A loop tyrosine stands out in the binding site of the target, a leucine-rich repeat domain-containing protein from a viral metagenome, because helices 3 and 4 of an 84-residue minibinder converge on it. All structures and binding outcomes described here are computed predictions, not experimental measurements.

Target sequence: MSIDLSDHGLTTLVGYPFPEGTTELDCSNNDLASLIGCPRGLKKLVCYNNRLTSLVGCPQGLEKLVCHDNRLTSLVGCPQGLTYLSCSTNQLTSLVGCPQGLTAVFCSYNWLSSLEGCPPRLIRLDCHNNHLTSLVGCPQGLVELSCSSNRLTSLEGCPQSLTKLSCCCNQLTSLVGCPQSLEMLDCSCNQITSLDECPPGLMKLRCSDNPLPQNCYDWLDVIVT

Starting binder: DYEKAKKKFDKTVEKLKKDPDVEFERVVEIMEEVFEEVEDDIDPQDEEDRDLLSEEMDEFDKLKLSDESKKAINSGIEVLFHRD

A model of the two together, with the target as the first chain:
Amino acid sequence: MSIDLSDHGLTTLVGYPFPEGTTELDCSNNDLASLIGCPRGLKKLVCYNNRLTSLVGCPQGLEKLVCHDNRLTSLVGCPQGLTYLSCSTNQLTSLVGCPQGLTAVFCSYNWLSSLEGCPPRLIRLDCHNNHLTSLVGCPQGLVELSCSSNRLTSLEGCPQSLTKLSCCCNQLTSLVGCPQSLEMLDCSCNQITSLDECPPGLMKLRCSDNPLPQNCYDWLDVIVT
Amino acid sequence: DYEKAKKKFDKTVEKLKKDPDVEFERVVEIMEEVFEEVEDDIDPQDEEDRDLLSEEMDEFDKLKLSDESKKAINSGIEVLFHRD
Repeated sequence: MSIDLSDHGLTTLVGYPFPEGTTELDCSNNDLASLIGCPRGLKKLVCYNNRLTSLVGCPQGLEKLVCHDNRLTSLVGCPQGLTYLSCSTNQLTSLVGCPQGLTAVFCSYNWLSSLEGCPPRLIRLDCHNNHLTSLVGCPQGLVELSCSSNRLTSLEGCPQSLTKLSCCCNQLTSLVGCPQSLEMLDCSCNQITSLDECPPGLMKLRCSDNPLPQNCYDWLDVIVT
Repeated sequence: DYEKAKKKFDKTVEKLKKDPDVEFERVVEIMEEVFEEVEDDIDPQDEEDRDLLSEEMDEFDKLKLSDESKKAINSGIEVLFHRD
């Protein structure tokens, strides 16, 4: 059973008469400071664009949590059974507290300076627009990574299992460390001077806004741009 | 419909690229119209459509817009991306 309380001017969920068997709740676009009052049987919670400073009240049986655009400073208190977490546009400085069984995490527009707490079984990580200086902490089995708009000067820590990498708008000077299994690479808006380390099996490459010599474009004629 | 959504997003990226001084309120107006137009063309359960949203999020993030405008665009794409 799905309940929609989005955009209702709510400051609390306490006292709301949730029907028995409520499994999905949308309380987005309110003024909630906490999740106290949430139904215990929730499997999916959408609570983006509120004023949450913590996850107090978050139901323990939750499988999907969408809490972007809040004021979270940590993920301590996250239900450990989550398989999906979107926590973009918060004030996170690390991923400590992140449930270790996650396969996907969306944590863009935070204040991450490290990937401490990163779940080891992630398949997909979106950490763009943070303050990362390296990719140390990325799990070896990662398939898709978006780390654009960070402070990377190299691909140190980059998992070699990746098939999709977006690392645009960093300070990379080369592609040393680039995974050879890549099918898609966006390394636009860096300081890259050559494509010597570019994986040969790419199906898609975006490398605009780099100080690349003209002869690099002869190489690109076989790649969809 | 992947192709229709891609064309609309790409057109909007080019429009905003040509106007780097655009105000936040105008960006919101433009993007709300775009999201309404592509909502039915995007299936968040489809892998190709999810890939499109991720790619367009990167393209918008490359623009020389205010941080406030970029955050609003990102949040709107995440709503489409996580929609059931």

That tyrosine, the target's Tyr109, meets the binder's Asp61, Lys71 and Asn74. To one side, helix 3 faces the target's charged Lys164, Asp186, Lys204 and Arg206. To the other, helix 4 covers the target's aromatic Tyr48, Tyr84 and Phe106. Each mutant is made from and compared with the reference, the best design so far, initially the starting binder.

## Positions 47, 55 and 59

The first mutant changes glutamate 47 to arginine, glutamate 55 to tyrosine and glutamate 59 to alanine in helix 3. Glu47 lies near the target's like-charged Glu144, while Glu55 and Glu59 form salt bridges with its Lys204 and Arg206, respectively. In predicted binding, the advantage goes to the reference by a wide margin. No reliable bound structure emerges. Losing the salt bridges may outweigh any relief of repulsion, although the mutations cannot be judged separately.

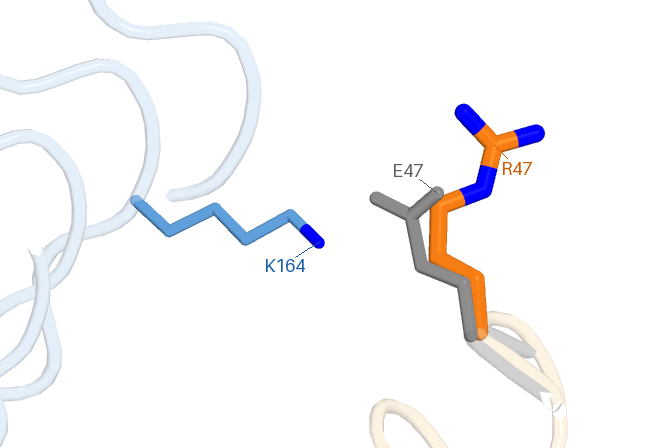
Glutamate 47 to arginine is overlaid on the reference pose near target Lys164, with the old side chain gray, the new one orange and the target blue. Only one of the repeated predictions is pictured each time, with dashes for its possible hydrogen bonds; only those that persist from model to model count as bonds in the text.

## Position 71

Lysine 71 to serine shortens a helix 4 side chain that rests against the target's Tyr109. For this mutant, predicted affinity falls steeply relative to the reference. Its placement on the target is uncertain, plausibly because serine is too short to cover the ring as lysine's methylene groups do.

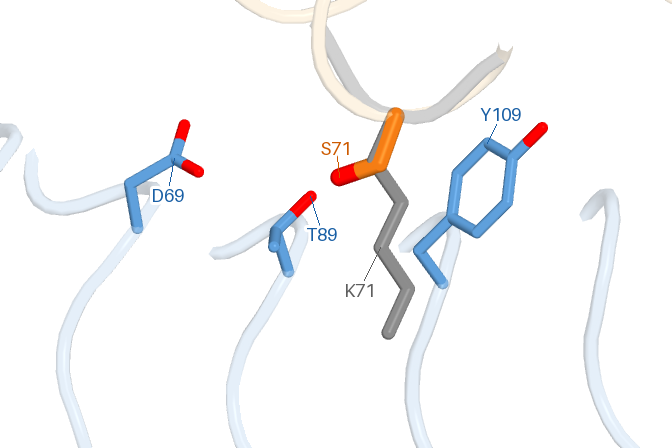
Lysine 71 to serine is overlaid on the reference pose beside target Asp69, Thr89 and Tyr109.

## Position 75

Serine 75 to aspartate replaces a helix 4 residue that hydrogen bonds to the target's Asp69. The mutation amounts to a severe downgrade in modelled binding, and no dependable pose is found. Aspartate probably fails here because it exchanges a hydrogen bond donor for a negative charge facing another carboxylate.

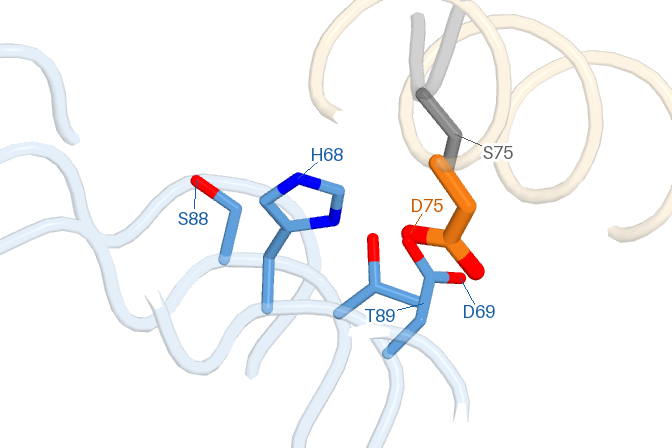
Serine 75 to aspartate is superimposed on the reference pose among target His68, Asp69, Ser88 and Thr89.

## Position 84

Aspartate 84 to histidine alters the binder's terminal loop residue, which forms a salt bridge with the target's Lys44. Put simply, the mutant is predicted to hold the target more tightly, and it becomes the reference. His84 only grazes the target's Lys44 and Lys64, so the contacts do not explain the gain.

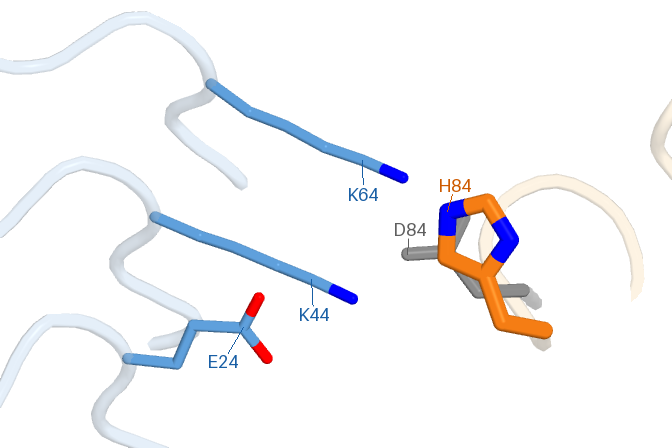
Aspartate 84 to histidine appears with target Glu24, Lys44 and Lys64.

## Positions 55, 58 and 62

This mutant combines glutamate 55 to aspartate, aspartate 58 to valine and lysine 62 to isoleucine in helix 3. Glu55 pairs with the target's Lys204, Asp58 hydrogen bonds to its Ser166, and Lys62 lies against its Cys168 while pairing with its Asp186. If the binder takes on these mutations, its engagement is expected to be greatly impaired. The complex cannot be modelled with confidence. A shorter acid may not reach its partner, and neither hydrophobic replacement can supply the former polar bonds.

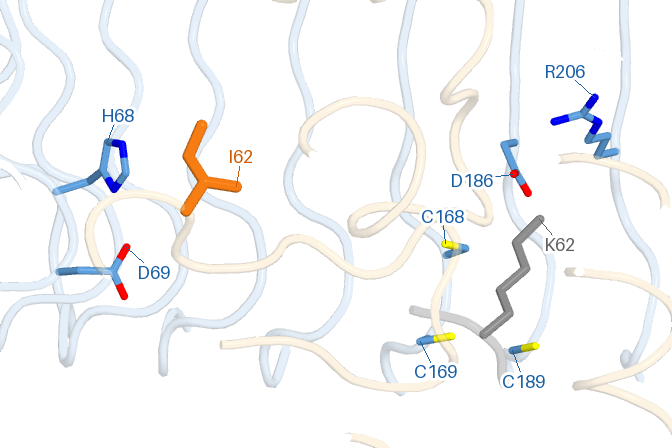
Lysine 62 to isoleucine is overlaid on the reference pose, with target residues including Cys168, Asp186, Cys189 and Arg206.

## Position 79

Valine 79 to isoleucine slightly enlarges a helix 4 residue that sits on the target's Tyr48. In predicted binding, mutant and reference roughly tie, and the reference keeps valine. Ile79 still meets that tyrosine, while the binder's Glu78 loses its packing against the target's His68. Either branched side chain seems adequate here.

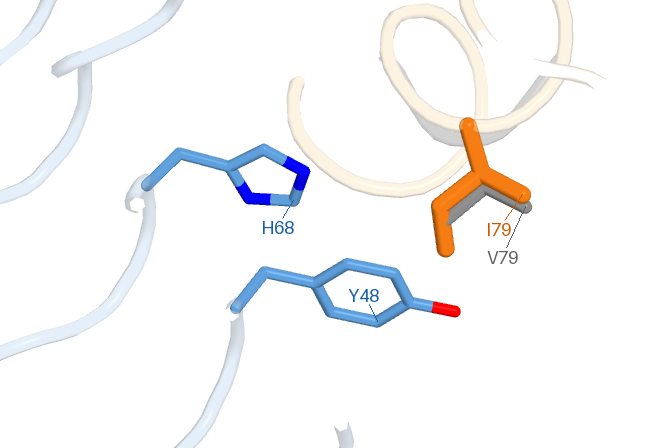
Valine 79 to isoleucine is shown beside target Tyr48 and His68.

## Positions 55, 57 and 61

Glutamate 55 to tyrosine, methionine 57 to tyrosine and aspartate 61 to tyrosine come together in helix 3. Glu55 pairs with the target's Lys204, Met57 leans on its His128, and Asp61 hydrogen bonds to its Tyr109 and Asn129. Computed affinity drops far below that of the reference, with no trustworthy bound arrangement. The rings may crowd a surface better served by slimmer or charged side chains.

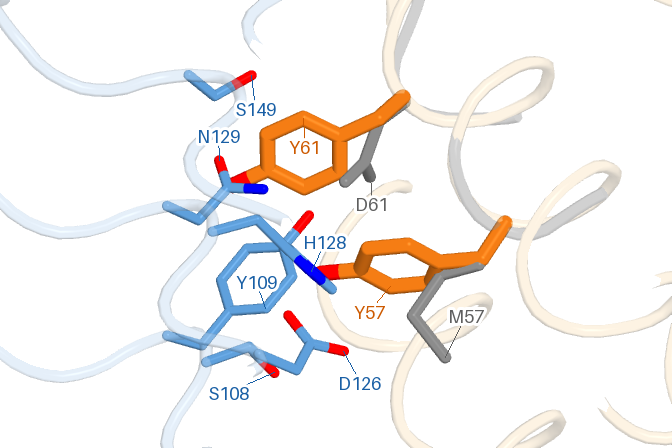
Aspartate 61 to tyrosine and methionine 57 to tyrosine are overlaid on the reference pose near target Tyr109, His128, Asn129 and Ser149.

## Positions 51, 55 and 70

Aspartate 51 to valine and glutamate 55 to aspartate in helix 3 accompany lysine 70 to isoleucine in helix 4. The original acids pair with the target's Lys164 and Lys204, respectively, and Lys70 brushes its Tyr109. The set is best regarded as a major downgrade to predicted binding. The new contacts are unresolved, but weaker pairing with the target's lysines is a plausible cause.

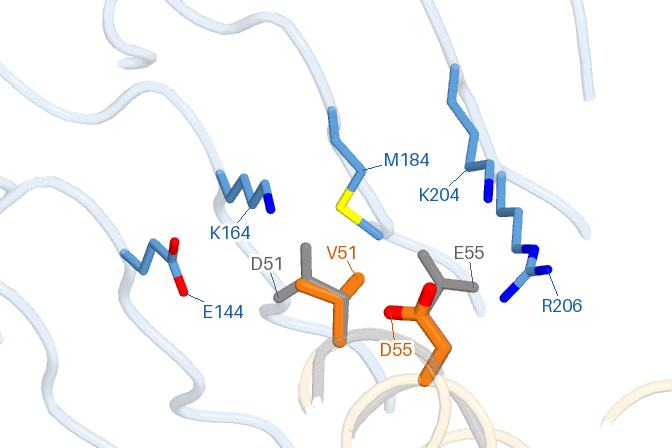
Aspartate 51 to valine and glutamate 55 to aspartate are superimposed on the reference pose near target Lys164, Met184, Lys204 and Arg206.

## Positions 51, 59 and 79

Here the mutations are aspartate 51 to tyrosine, glutamate 59 to asparagine and valine 79 to glutamine. The acids form salt bridges with the target's Lys164 and Arg206, respectively, and Val79 contacts its Tyr48. In short, the mutant is predicted to bind less tightly than the reference.

Tyr51 lies against the target's Glu144 and Lys164, Asn59 hydrogen bonds to its Arg206, and Gln79 stays on its Tyr48. Every position keeps a partner, but neutral contacts may be poorer substitutes for charge pairs, and glutamine may suit the ring less well than valine.

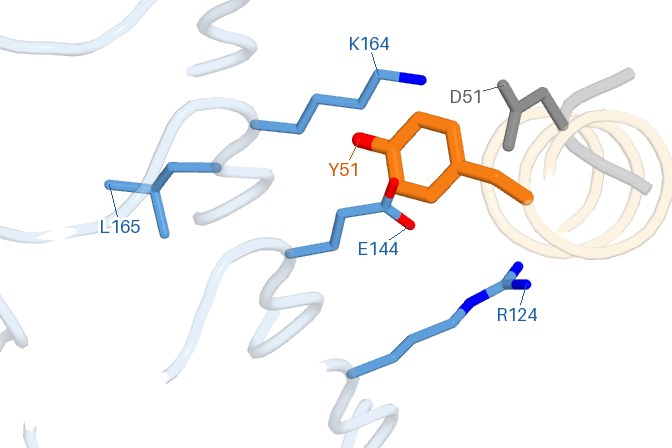
Aspartate 51 to tyrosine appears with target Arg124, Glu144, Lys164 and Leu165.

## Positions 75, 82 and 84

Toward the binder's C-terminus, serine 75 to glutamine joins histidine 82 to isoleucine and histidine 84 to glutamate. Ser75 hydrogen bonds to the target's Asp69, His82 rests on its Val66, and His84 skims its Lys44 and Lys64. With these mutations, engagement is expected to suffer badly. No convincing pose results. As with aspartate, a larger residue at position 75 may disrupt a close hydrogen bond, though the other mutations could equally be responsible.

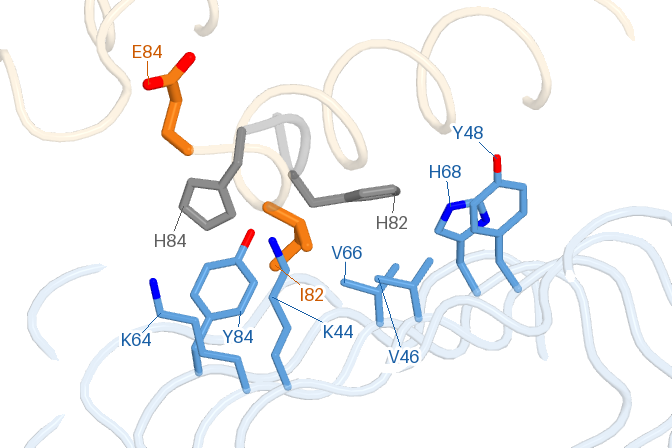
Histidine 82 to isoleucine and histidine 84 to glutamate are shown with target residues including Lys44, Lys64, Val66 and Tyr84.

## Positions 57, 79 and 81

This mutant carries methionine 57 to serine, valine 79 to isoleucine and phenylalanine 81 to arginine. Met57 contacts the target's His128, Val79 its Tyr48, and Phe81, in helix 4, only just reaches its Tyr84. Against the reference, the advantage in predicted binding goes to the mutant, and all three mutations are carried forward.

Arg81 lies along the target's Phe106 and forms a salt bridge with its Asp126, Ile79 stays on its Tyr48, and Ser57 scarcely meets its His128. Elsewhere, the binder's Glu47 gains a salt bridge to the target's Lys164, and the binder's Asp51 and Asp58 gain packing against the target's Lys164 and Cys168, respectively. Arginine's combination of reach and charge is an attractive explanation, especially as isoleucine alone makes little difference, but no mutant isolates it.

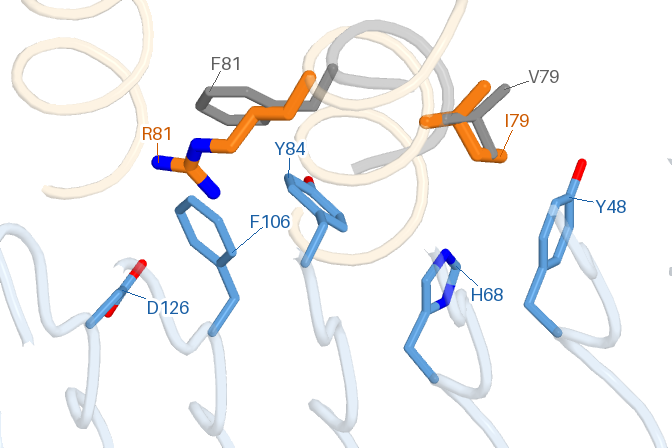
Phenylalanine 81 to arginine and valine 79 to isoleucine appear with target Tyr48, His68, Tyr84, Phe106 and Asp126.

## Positions 50, 57 and 78

Arginine 50 to lysine and serine 57 to lysine in helix 3 accompany glutamate 78 to threonine in helix 4. Arg50 pairs with the target's Glu144, Ser57 grazes its His128, and Glu78 contacts its His68 and hydrogen bonds to its Ser86 and Ser88. Modelled affinity falls sharply relative to the reference, and the binding mode is uncertain. Threonine is probably too short to span those serines, although either lysine may also contribute.

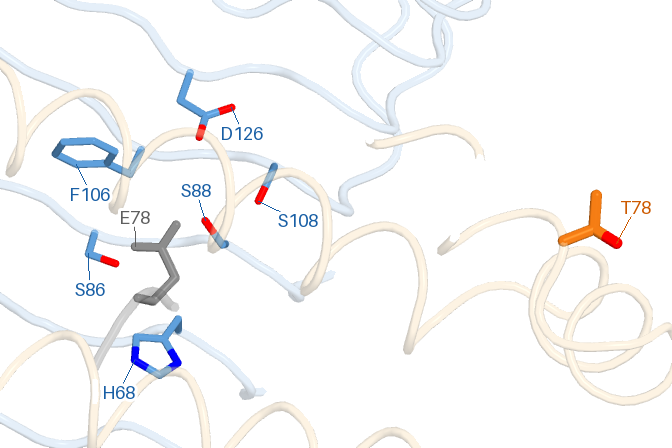
Glutamate 78 to threonine is overlaid on the reference pose, with target residues including His68, Ser86, Ser88 and Phe106.

## Positions 55, 59 and 79

Glutamate 55 to tyrosine is now combined with glutamate 59 to serine and isoleucine 79 to tyrosine. Glu55 pairs with the target's Lys204 and Arg206, Glu59 shares that arginine, and Ile79 covers the target's Tyr48. These mutations represent a large downgrade in computed binding and leave no reliable pose. The result echoes the first mutant, which also removes both acids, although the added bulk at position 79 may matter too.

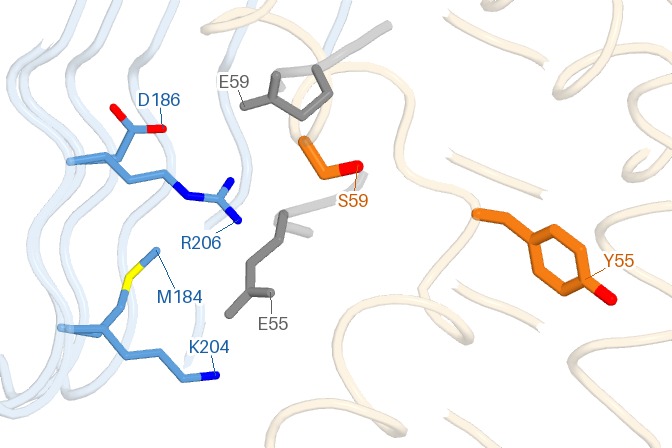
Glutamate 55 to tyrosine and glutamate 59 to serine are superimposed on the reference pose near target Met184, Asp186, Lys204 and Arg206.

## Positions 79, 81 and 82

Helix 4 receives isoleucine 79 to valine, arginine 81 to methionine and histidine 82 to asparagine. Ile79 meets the target's Tyr48, and Arg81 its Phe106 and Asp126. His82 nestles among the target's Tyr48, Val66 and Tyr84, with a backbone hydrogen bond to its Lys64. Put plainly, the mutant is predicted to bind far less tightly than the reference.

Val79 remains on the target's Tyr48, and Asn82 contacts its Val66 and hydrogen bonds to its Tyr84, which Met81 merely brushes. The binder's Lys71 and Glu78 also lose packing against the target's Thr89 and Ser88, respectively. Since valine appears adequate at position 79, the loss of arginine's contacts or of histidine's ring is the likelier cause.

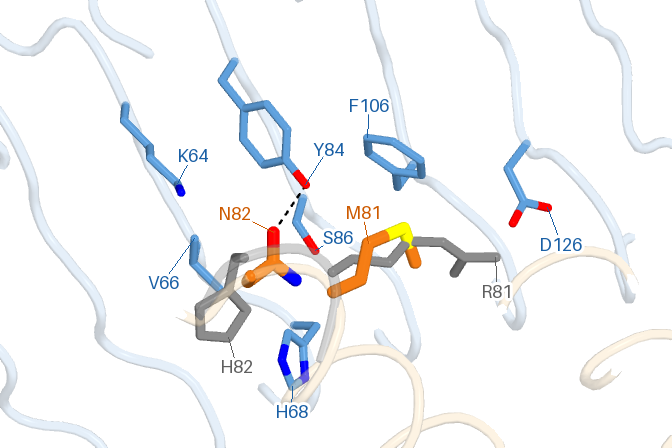
Histidine 82 to asparagine and arginine 81 to methionine are shown with target residues including Val66, Tyr84, Phe106 and Asp126.

## Positions 35, 54 and 71

Phenylalanine 35 to valine in helix 2 joins serine 54 to glutamine in helix 3 and lysine 71 to arginine in helix 4. Neither Phe35 nor Ser54 contacts the target consistently, whereas Lys71 lies against its Thr89 and Tyr109. With these mutations, engagement is expected to be enhanced, and the mutant becomes the reference.

Gln54 hydrogen bonds to the target's Ser146, Arg71 keeps lysine's partners, and Val35 makes no lasting target contact. The binder's Asp51 gains packing against the target's Met184, and the binder's Lys62 and His82 gain hydrogen bonds to the target's Ser188 and Tyr84, respectively. Glutamine's longer reach may help, but the gain cannot be assigned to any single mutation.

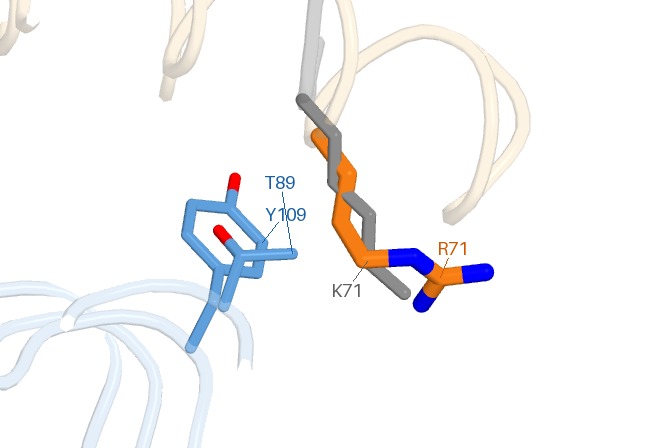
Lysine 71 to arginine appears beside target Thr89 and Tyr109.

## What the predictions favor

This last reference is the best design overall and is predicted to bind far better than the start, with a confidently modelled interface. It carries Val35, Gln54, Ser57, Arg71, Ile79, Arg81 and His84.

Final binder: DYEKAKKKFDKTVEKLKKDPDVEFERVVEIMEEVVEEVEDDIDPQDEEDRDLLQEESDEFDKLKLSDESKRAINSGIEILRHRH

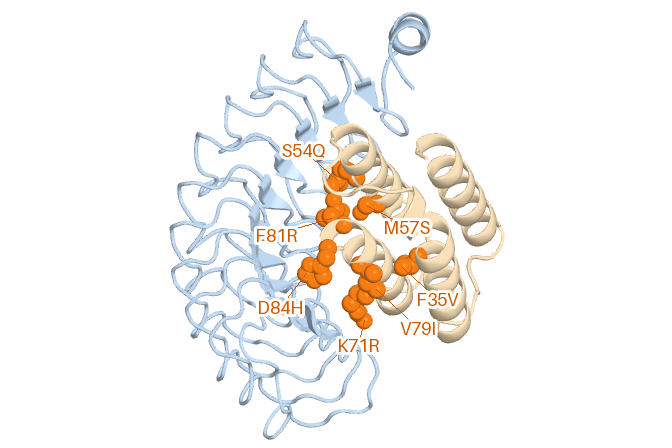
The final complex shows the target in pale blue and the binder in pale orange, with side chains that differ from the start as orange spheres.

Along helix 3, the predictions favor complementary charge: acids at binder positions 51, 55 and 59 facing the target's Lys164, Lys204 and Arg206, and lysine at 62 facing its Asp186. The binder's Gln54, Asp58 and Asp61 add hydrogen bonds to the target's serines and Tyr109. This evidence comes from combined mutations, so it supports the pattern more firmly than any one residue.

Along helix 4, they favor a long lysine or arginine at 71 against the target's Tyr109, serine at 75 beside its Asp69, glutamate at 78 reaching its Ser86 and Ser88, and valine or isoleucine at 79 on its Tyr48. The best designs also place arginine at 81 by the target's Phe106 and Asp126 and histidine at 82 by its Val66 and Tyr84, with histidine preferred to aspartate at binder position 84. The predictions argue against cutting position 71 back to serine, placing an acid at 75, or trading the charged residues of helix 3 for aromatic or aliphatic ones.